Interviewer: How does a small helical binder grip a site made mostly of loops, where oily side chains sit among polar backbone groups that also need partners? That is the problem posed by this DNA breaking-rejoining protein from Xanthomonadales.

The target sequence is: MAVLLAMAGTASAADPACKTNFKQEGKFMTGRSFTTFDTVPGVNVSTAYKRIYAEGTKSGLRVASSDEKAGVISFEQPNGGVDFTGAKATLPWNVVIEAQGKKDVKITVTKTTPGGFSTSTDFQITSMCAVIDAAR

The starting design, a 67-residue minibinder, is: NMYLNEEIVEELVSLFKEVVKKYGIPSEDFDRFVRLARKLQEEGELTADEMKQFQFYMNLIMRHVNQ

The predicted pose of the binder on its target:
């Protein structure tokens, strides 16, 4: 809770790493991929996996597939929004958790949107950073 | 709400130019599409009638890119 508020509410001169690492690829009309990552200190893969899995399901995401040993979780976000015609979209999320040294993990989050799906970049950054922050 | 930034508007205008050229669409429709896209970008909303027209043009673009 406090970490998410600090990440969302801070007006500091420096952005958090998950925001600065954020990248968008693809085209609006044919589909876009949003990716970011950060290092989370003081947790191992198993702990980060459990925290992200729990937060994702509590937040309404559905687990499509996962492998704790591999550090991979694929979620589906039902009712992720509508496209320009009003059609509903279910948005896939992919989370990869990799050990980084003995005490840390690197967490990479990827989310895709179908063609014609509109959302603000700030909302994508905020929601994806919240998944990484769940591991902290 | 539909969020259009400058990059998206430029993509849409470029695609609609291809539609115009391929299907002989009147210049009035091109001008109207550009105005609607810019209004949505700058004001964040269109009237119901404007949105219906914008969606009609967006469907033409979607059909074009899915060929």
């Amino acid at each position: 809770m406090a970490v998410l508020l600090a990440m969302a509410g801070t007006a500091s001169a420096a952005d958090p790493a998950c925001k600065t690492n954020f990248k968008q690829e693809g085209k609006f009309m044919t589909g876009r991929s949003f990716t970011t990552f950060d290092t989370v200190p003081g947790v191992n893969v198993s702990t980060a996996y459990k925290r992200i899995y729990a937060e994702g399901t509590k937040s309404g995401l559905r687990v499509a597939s996962s492998d704790e040993k591999a550090g991979v979780i694929s979620f589906e976000q039902p009712n992720g929004g509508v496209d320009f015609t009003g059609a509903k979209a279910t948005l896939p999320w992919n989370v990869v958790i990799e050990a980084q040294g003995k005490k840390d993990v690197k967490i990479t989050v990827t989310k895709t949107t179908p063609g014609g799906f509109s959302t603000s970049t700030d909302f994508q950054i905020t929601s994806m950073c919240a998944v990484i922050d769940a591991a902290r | 709400n539909m969020y259009l930034n400058e990059e998206i508007v430029e993509e849409l205008v470029s695609l609609f130019k291809e539609v115009v050229k391929k299907y002989g669409i009147p210049s009035e429709d091109f001008d109207r599409f550009v105005r609607l896209a810019r209004k949505l970008q700058e004001e964040g909303e269109l009237t119901a009638d404007e949105m219906k027209q914008f969606q009609f043009y967006m469907n033409l673009i979607m059909r074009h890119v899915n060929q």

Designer: All the structures and binding outcomes here are computational estimates, and none has been measured. At the start, the binder's first helix lies against the target loop bearing K27, F28 and M29. Its third helix meets target M29, T30 and F84, and its N-terminal loop reaches F84, S118 and T119. Each variant is compared with the baseline, the best design so far.

Interviewer: What does E11→L do in the binder's first helix?

Designer: It scores far below the starting design. E11 rests against target K27 and F28 and hydrogen bonds to the backbone of F28 and M29. Leucine offers a hydrophobic surface but cannot make those bonds, and the model finds no reliable arrangement for the complex.

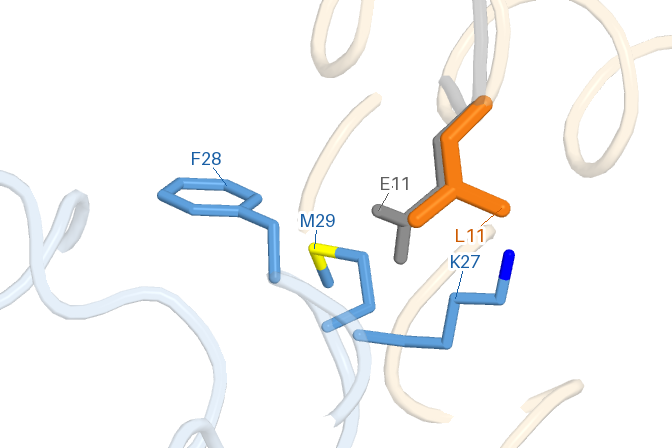
E11→L overlaid on the earlier pose near target K27, F28 and M29, with the old side chain gray, the new one orange and target residues blue. Dashes in these pictures mark polar contacts in a single prediction; a bond that most other predictions lack is treated as absent in the text.

Interviewer: And E11→Y, which has a polar tip?

Designer: It is predicted to bind much more weakly, again with uncertain placement. Tyrosine can hydrogen bond, but its hydroxyl sits beyond a rigid ring, probably in the wrong place to take over glutamate's bonds to the target backbone.

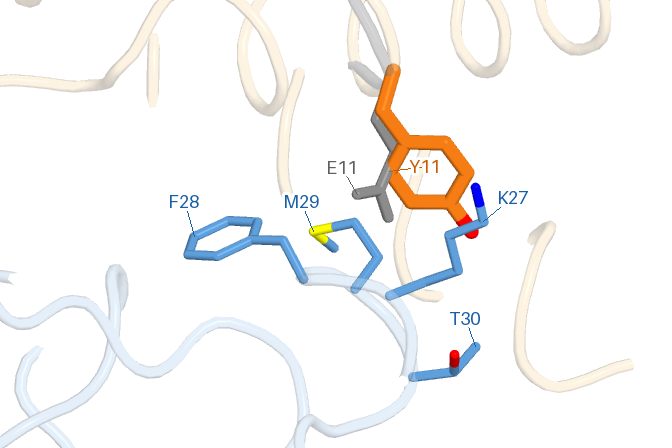
E11→Y overlaid on the earlier pose, with target K27, F28, M29 and T30.

Interviewer: What about M58→S, in the third helix?

Designer: That is computed to be strongly unfavorable. Binder M58 touches both M29 and F84, linking two target loops. Serine is short and polar, so it presumably leaves that hydrophobic space unfilled. No dependable pose emerges.

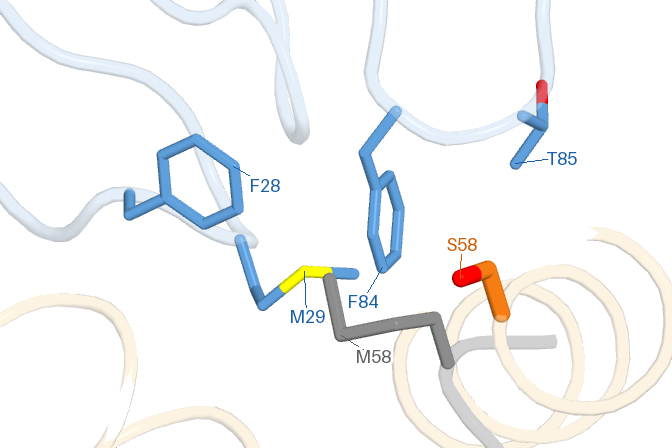
M58→S beside target F28, M29, F84 and T85.

Interviewer: How does the small side chain of E11→A fare?

Designer: Predicted binding is far weaker, and the binder's position is unresolved. Alanine suits a helix and is unlikely to clash, so the loss points to something glutamate supplies, most likely its bonds to the backbone of target F28 and M29.

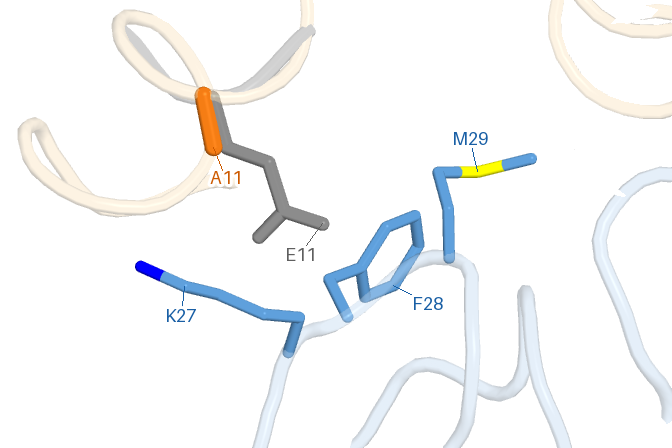
E11→A superimposed on the earlier pose, with target K27, F28 and M29.

Interviewer: What happens with F16→M?

Designer: It scores above the starting design and becomes the baseline. Neither residue at this first-helix position keeps a steady contact with the target, so the contacts don't explain the gain. A flexible methionine might let the binder's helices settle differently, but that is conjecture.

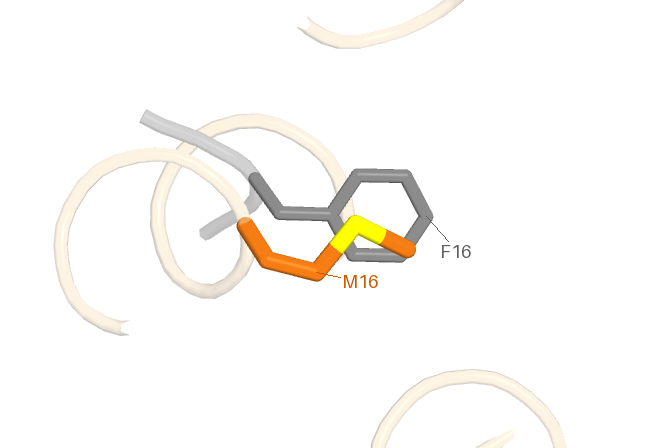
F16→M, with no target residue near enough to draw.

Interviewer: With M16 in place, what does L12→H do?

Designer: It is predicted to weaken binding greatly. Binder L12 nestles against target F28 and M29, both nonpolar. Histidine brings a flat ring with nitrogens that need partners, probably a poor match in both shape and polarity, and the complex has no convincing pose.

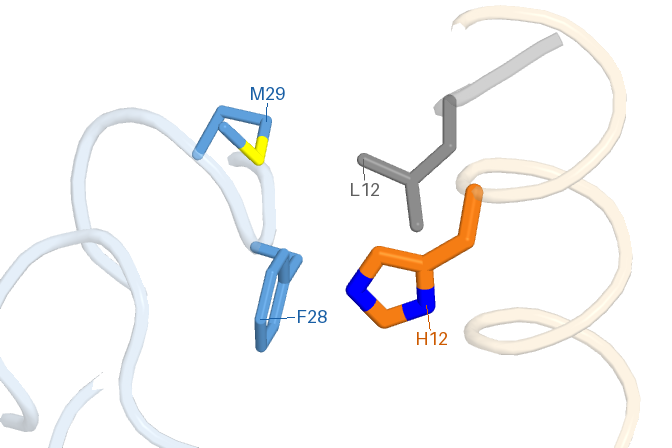
L12→H beside target F28 and M29.

Interviewer: E11→D keeps the negative charge. How does it compare?

Designer: It scores far below the baseline. Aspartate only grazes target K27, and the packing on F28 and both backbone bonds are gone. It is one methylene shorter than glutamate, which suggests that the carboxylate helps only if it can reach the loop.

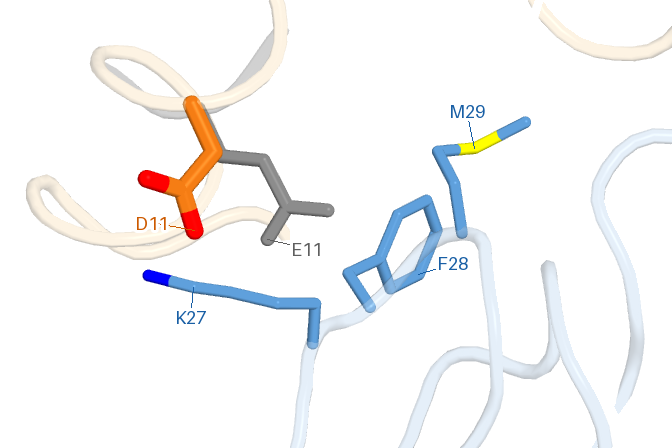
E11→D with target K27, F28 and M29.

Interviewer: And S27→D, in the binder's second helix?

Designer: Predicted binding is essentially unchanged, so the baseline keeps serine. Neither side chain engages the target consistently, and the added charge seems to matter little there.

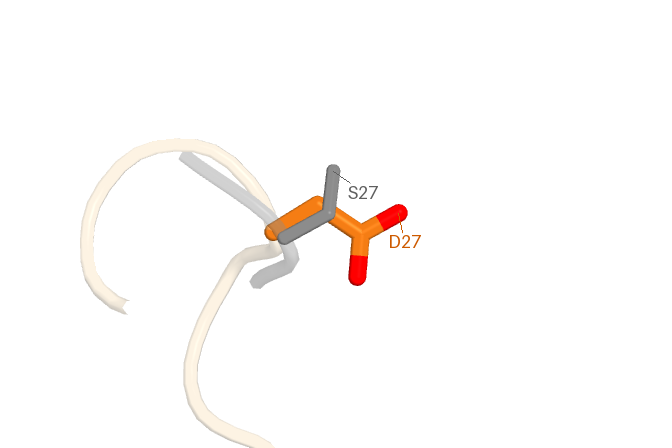
S27→D, with no target residue close enough to show.

Interviewer: What is the effect of Y3→R in the N-terminal loop?

Designer: It is computed to be highly unfavorable. In the baseline, binder Y3 hydrogen bonds through its backbone to target S118 and lies against T119 and S120. Arginine keeps the bond but loses that packing, and a new contact between binder M2 and target D83 doesn't make up the difference. A flexible, charged chain may suit this stretch less well than a ring.

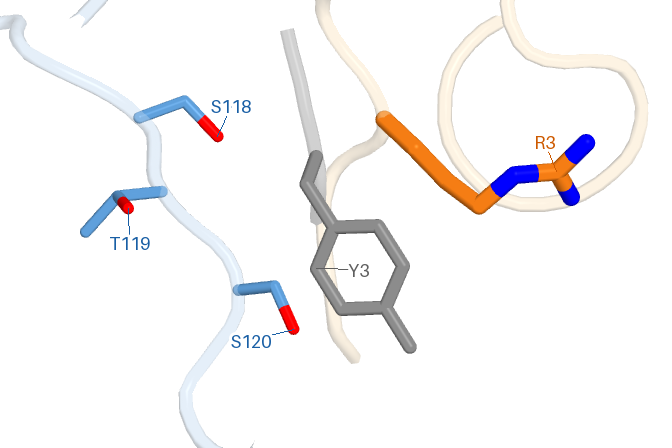
Y3→R alongside target S118, T119 and S120.

Interviewer: What about E11→Q, which preserves the length?

Designer: That variant is predicted to bind far more weakly, with no trustworthy pose. Glutamine has the reach but swaps the carboxylate for a neutral amide. Backbone NH groups donate hydrogen bonds, and a charged acceptor generally holds them better. Taken with aspartate, this suggests that the loop at target F28 and M29 needs both length and charge.

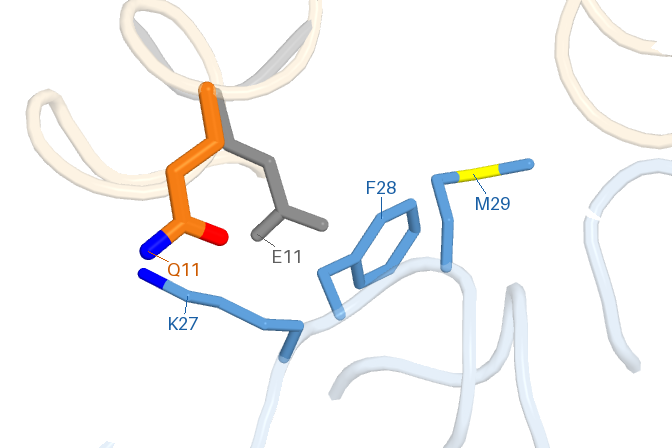
E11→Q laid onto the earlier pose, with target K27, F28 and M29.

Interviewer: How does M62→R turn out in the third helix?

Designer: It is predicted to strengthen binding and joins M16 in the baseline. Binder M62 lies against target M29 and F84. Arginine gives up M29, stays on F84 and forms a salt bridge with D83, while binder V65 loses touch with target T30. Arginine plausibly suits this spot because its long stem can cover an aromatic ring while its tip reaches a nearby acid.

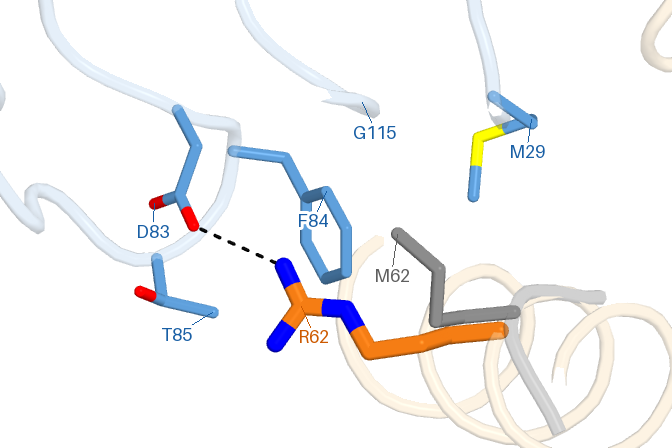
M62→R among target M29, D83, F84, T85 and G115.

Interviewer: And Y3→H on that background?

Designer: It scores about level with the baseline, so tyrosine stays. Histidine keeps the backbone bond to target S118 but loses the packing on T119 and S120. Elsewhere, binder Q55 gains contact with target F84, and the R62 salt bridge disappears. Arginine at position 3 loses the same packing and fares much worse, so that packing alone can't explain the outcomes. A compact, mostly neutral ring may simply be better tolerated.

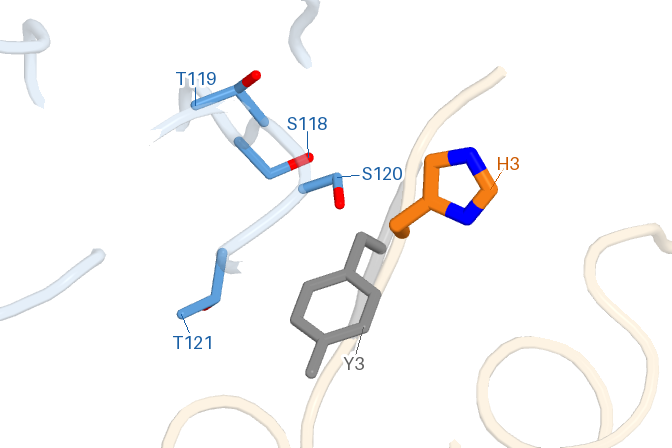
Y3→H alongside target S118, T119, S120 and T121.

Interviewer: What does M58→R do?

Designer: Predicted binding is much weaker, and the binder has no settled placement. Arginine is long enough to replace methionine, but it would put a charge where M58 packs against target M29 and F84. Together with serine, it suggests that this position needs nonpolar bulk, even though arginine is welcome one helical turn away.

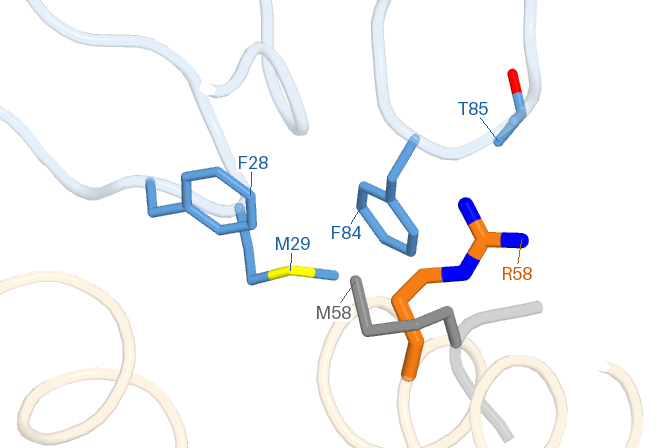
M58→R beside target F28, M29, F84 and T85.

Interviewer: What if the charge is reversed with E11→R?

Designer: The replacement is computed to be very unfavorable, and no reliable pose results. Arginine donates hydrogen bonds where glutamate accepts them, so it is unlikely to satisfy the same backbone groups of F28 and M29. It may also be repelled by target K27.

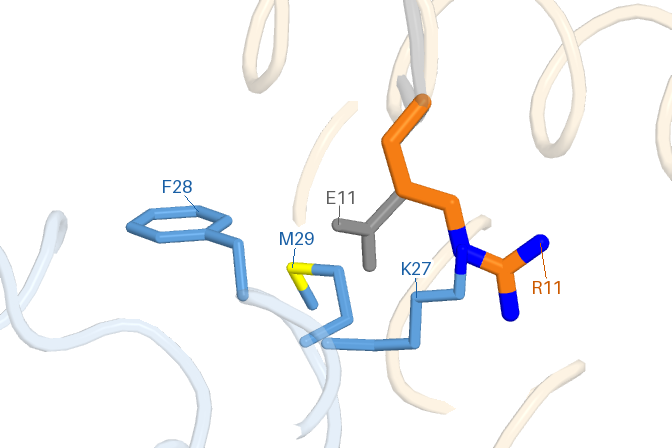
E11→R overlaid on the earlier pose, with target K27, F28 and M29.

Interviewer: L12→F stays hydrophobic. What is the result?

Designer: It scores well below the baseline, by a large margin. Phenylalanine still contacts target F28 and M29, and binder Q55 picks up F84, but binder E7 loses a hydrogen bond that it makes to target Q24 in the baseline. The bigger, flatter side chain may shift the first helix. Touching the same residues need not mean fitting them equally well.

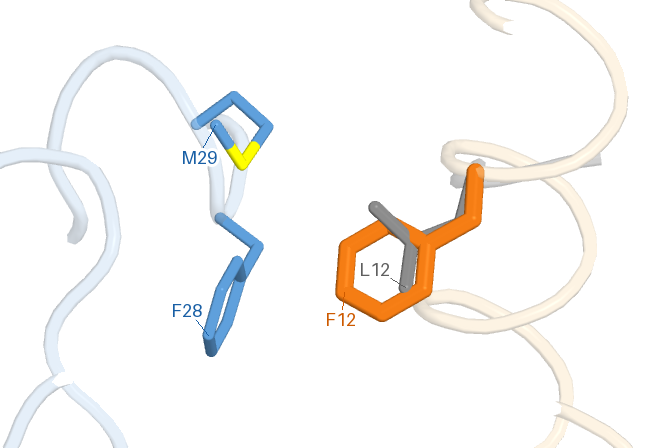
L12→F against target F28 and M29.

Interviewer: And I8→Y, a turn earlier on that helix?

Designer: It is predicted to weaken binding sharply. Binder I8 contacts target F28. Tyrosine keeps that contact, adds packing and a hydrogen bond with R32, and bonds to the backbone of T119, while binder L4 also reaches F28. However, the binder loses both the E7 bond to Q24 and the R62 bridge to D83. Accommodating the ring may disturb the wider interface more than the new contacts repay.

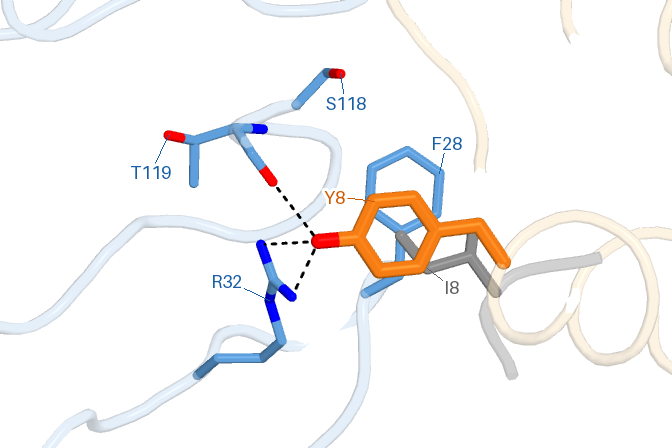
I8→Y with target F28, R32, S118 and T119.

Interviewer: How does L12→D compare?

Designer: Its predicted binding is far weaker, with the docking left uncertain. Aspartate would replace leucine's hydrophobic contact with a charge against target F28 and M29. Stripping water from a carboxylate is costly, and those side chains offer little in return.

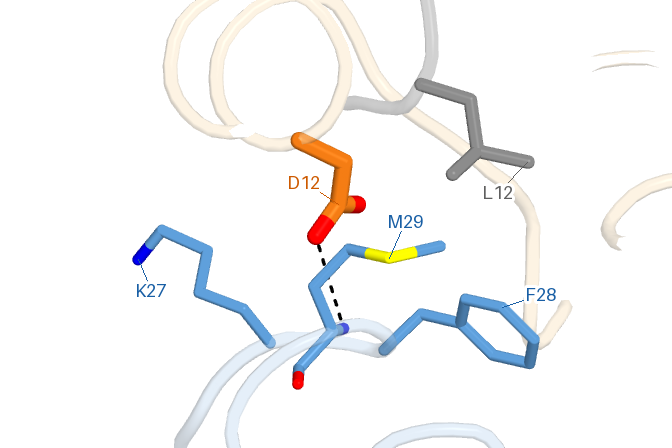
L12→D near target K27, F28 and M29.

Interviewer: And the opposite charge, L12→K?

Designer: It too scores far below the baseline and lacks a credible pose. Lysine's hydrocarbon stem apparently can't stand in for leucine against target F28 and M29. With histidine, phenylalanine and aspartate, it suggests that both nonpolar character and shape count here.

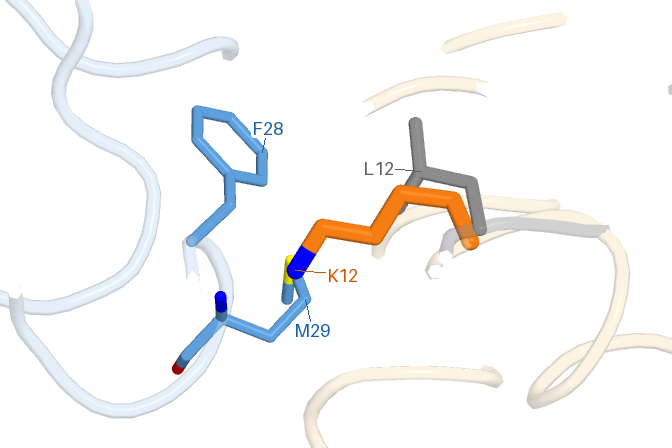
L12→K superimposed on the earlier pose, with target F28 and M29.

Interviewer: What happens with M2→F, near the N-terminus?

Designer: It is predicted to bind more tightly and is carried forward. In the baseline, binder M2 touches target F28 and F84. Phenylalanine keeps both and adds V82 and D83, so its broad ring probably fills this space more completely. Binder Q55 gains packing on F84, and V65 on M29. The R62 salt bridge is lost, so the design evidently doesn't need it to score well.

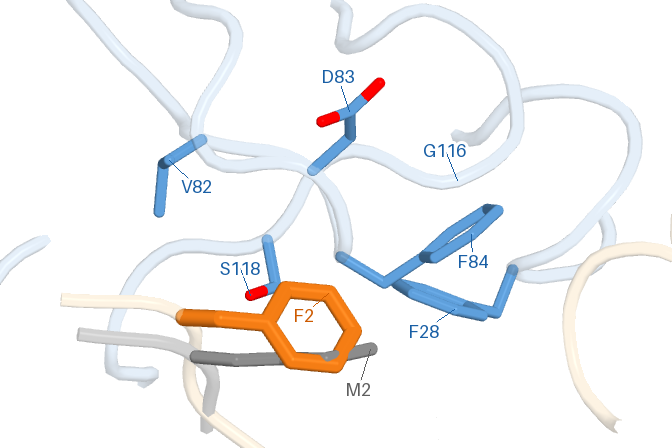
M2→F among target F28, V82, D83, F84, G116 and S118.

Interviewer: Which design comes out best overall?

Designer: The one carrying M2→F/F16→M/M62→R, which scores far above the start and has a confidently predicted interface.

Its sequence is: NFYLNEEIVEELVSLMKEVVKKYGIPSEDFDRFVRLARKLQEEGELTADEMKQFQFYMNLIRRHVNQ

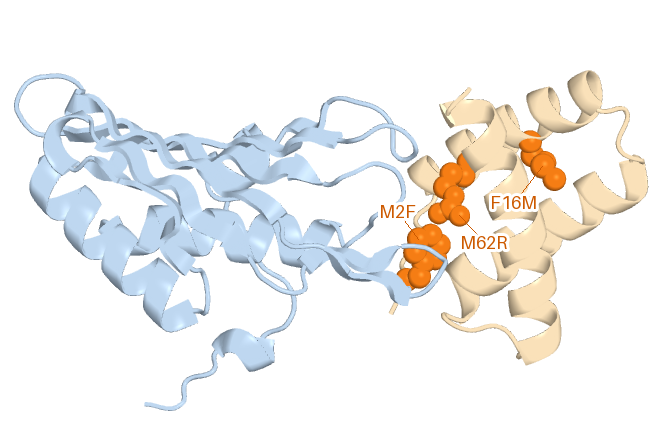
The whole final complex, with the target pale blue, the binder pale orange and the side chains that differ from the start as orange spheres.

Interviewer: So what does this target want from a binder?

Designer: The predictions favor close nonpolar packing around target F28, M29 and F84, together with a glutamate at binder position 11 that bonds to the backbone of F28 and M29. They favor leucine at 12, isoleucine at 8, methionine at 58 and phenylalanine at 2. Binder L15, I61 and V65 also cover M29, Q55 and N59 meet F84, and E7 bonds to Q24, though those positions are untested.

Position 3 does about equally well with tyrosine or histidine, its backbone bonded to target S118. Arginine is preferred to methionine at 62, where it lies on F84 with only an occasional bridge to D83. Methionine is preferred at 16, for reasons the contacts don't reveal.

The predictions argue against shortening, neutralizing or reversing the charge of E11, putting polar or charged groups at 12 or 58, placing arginine at 3, and crowding 8 or 12 with aromatic rings, even when a ring brings new contacts.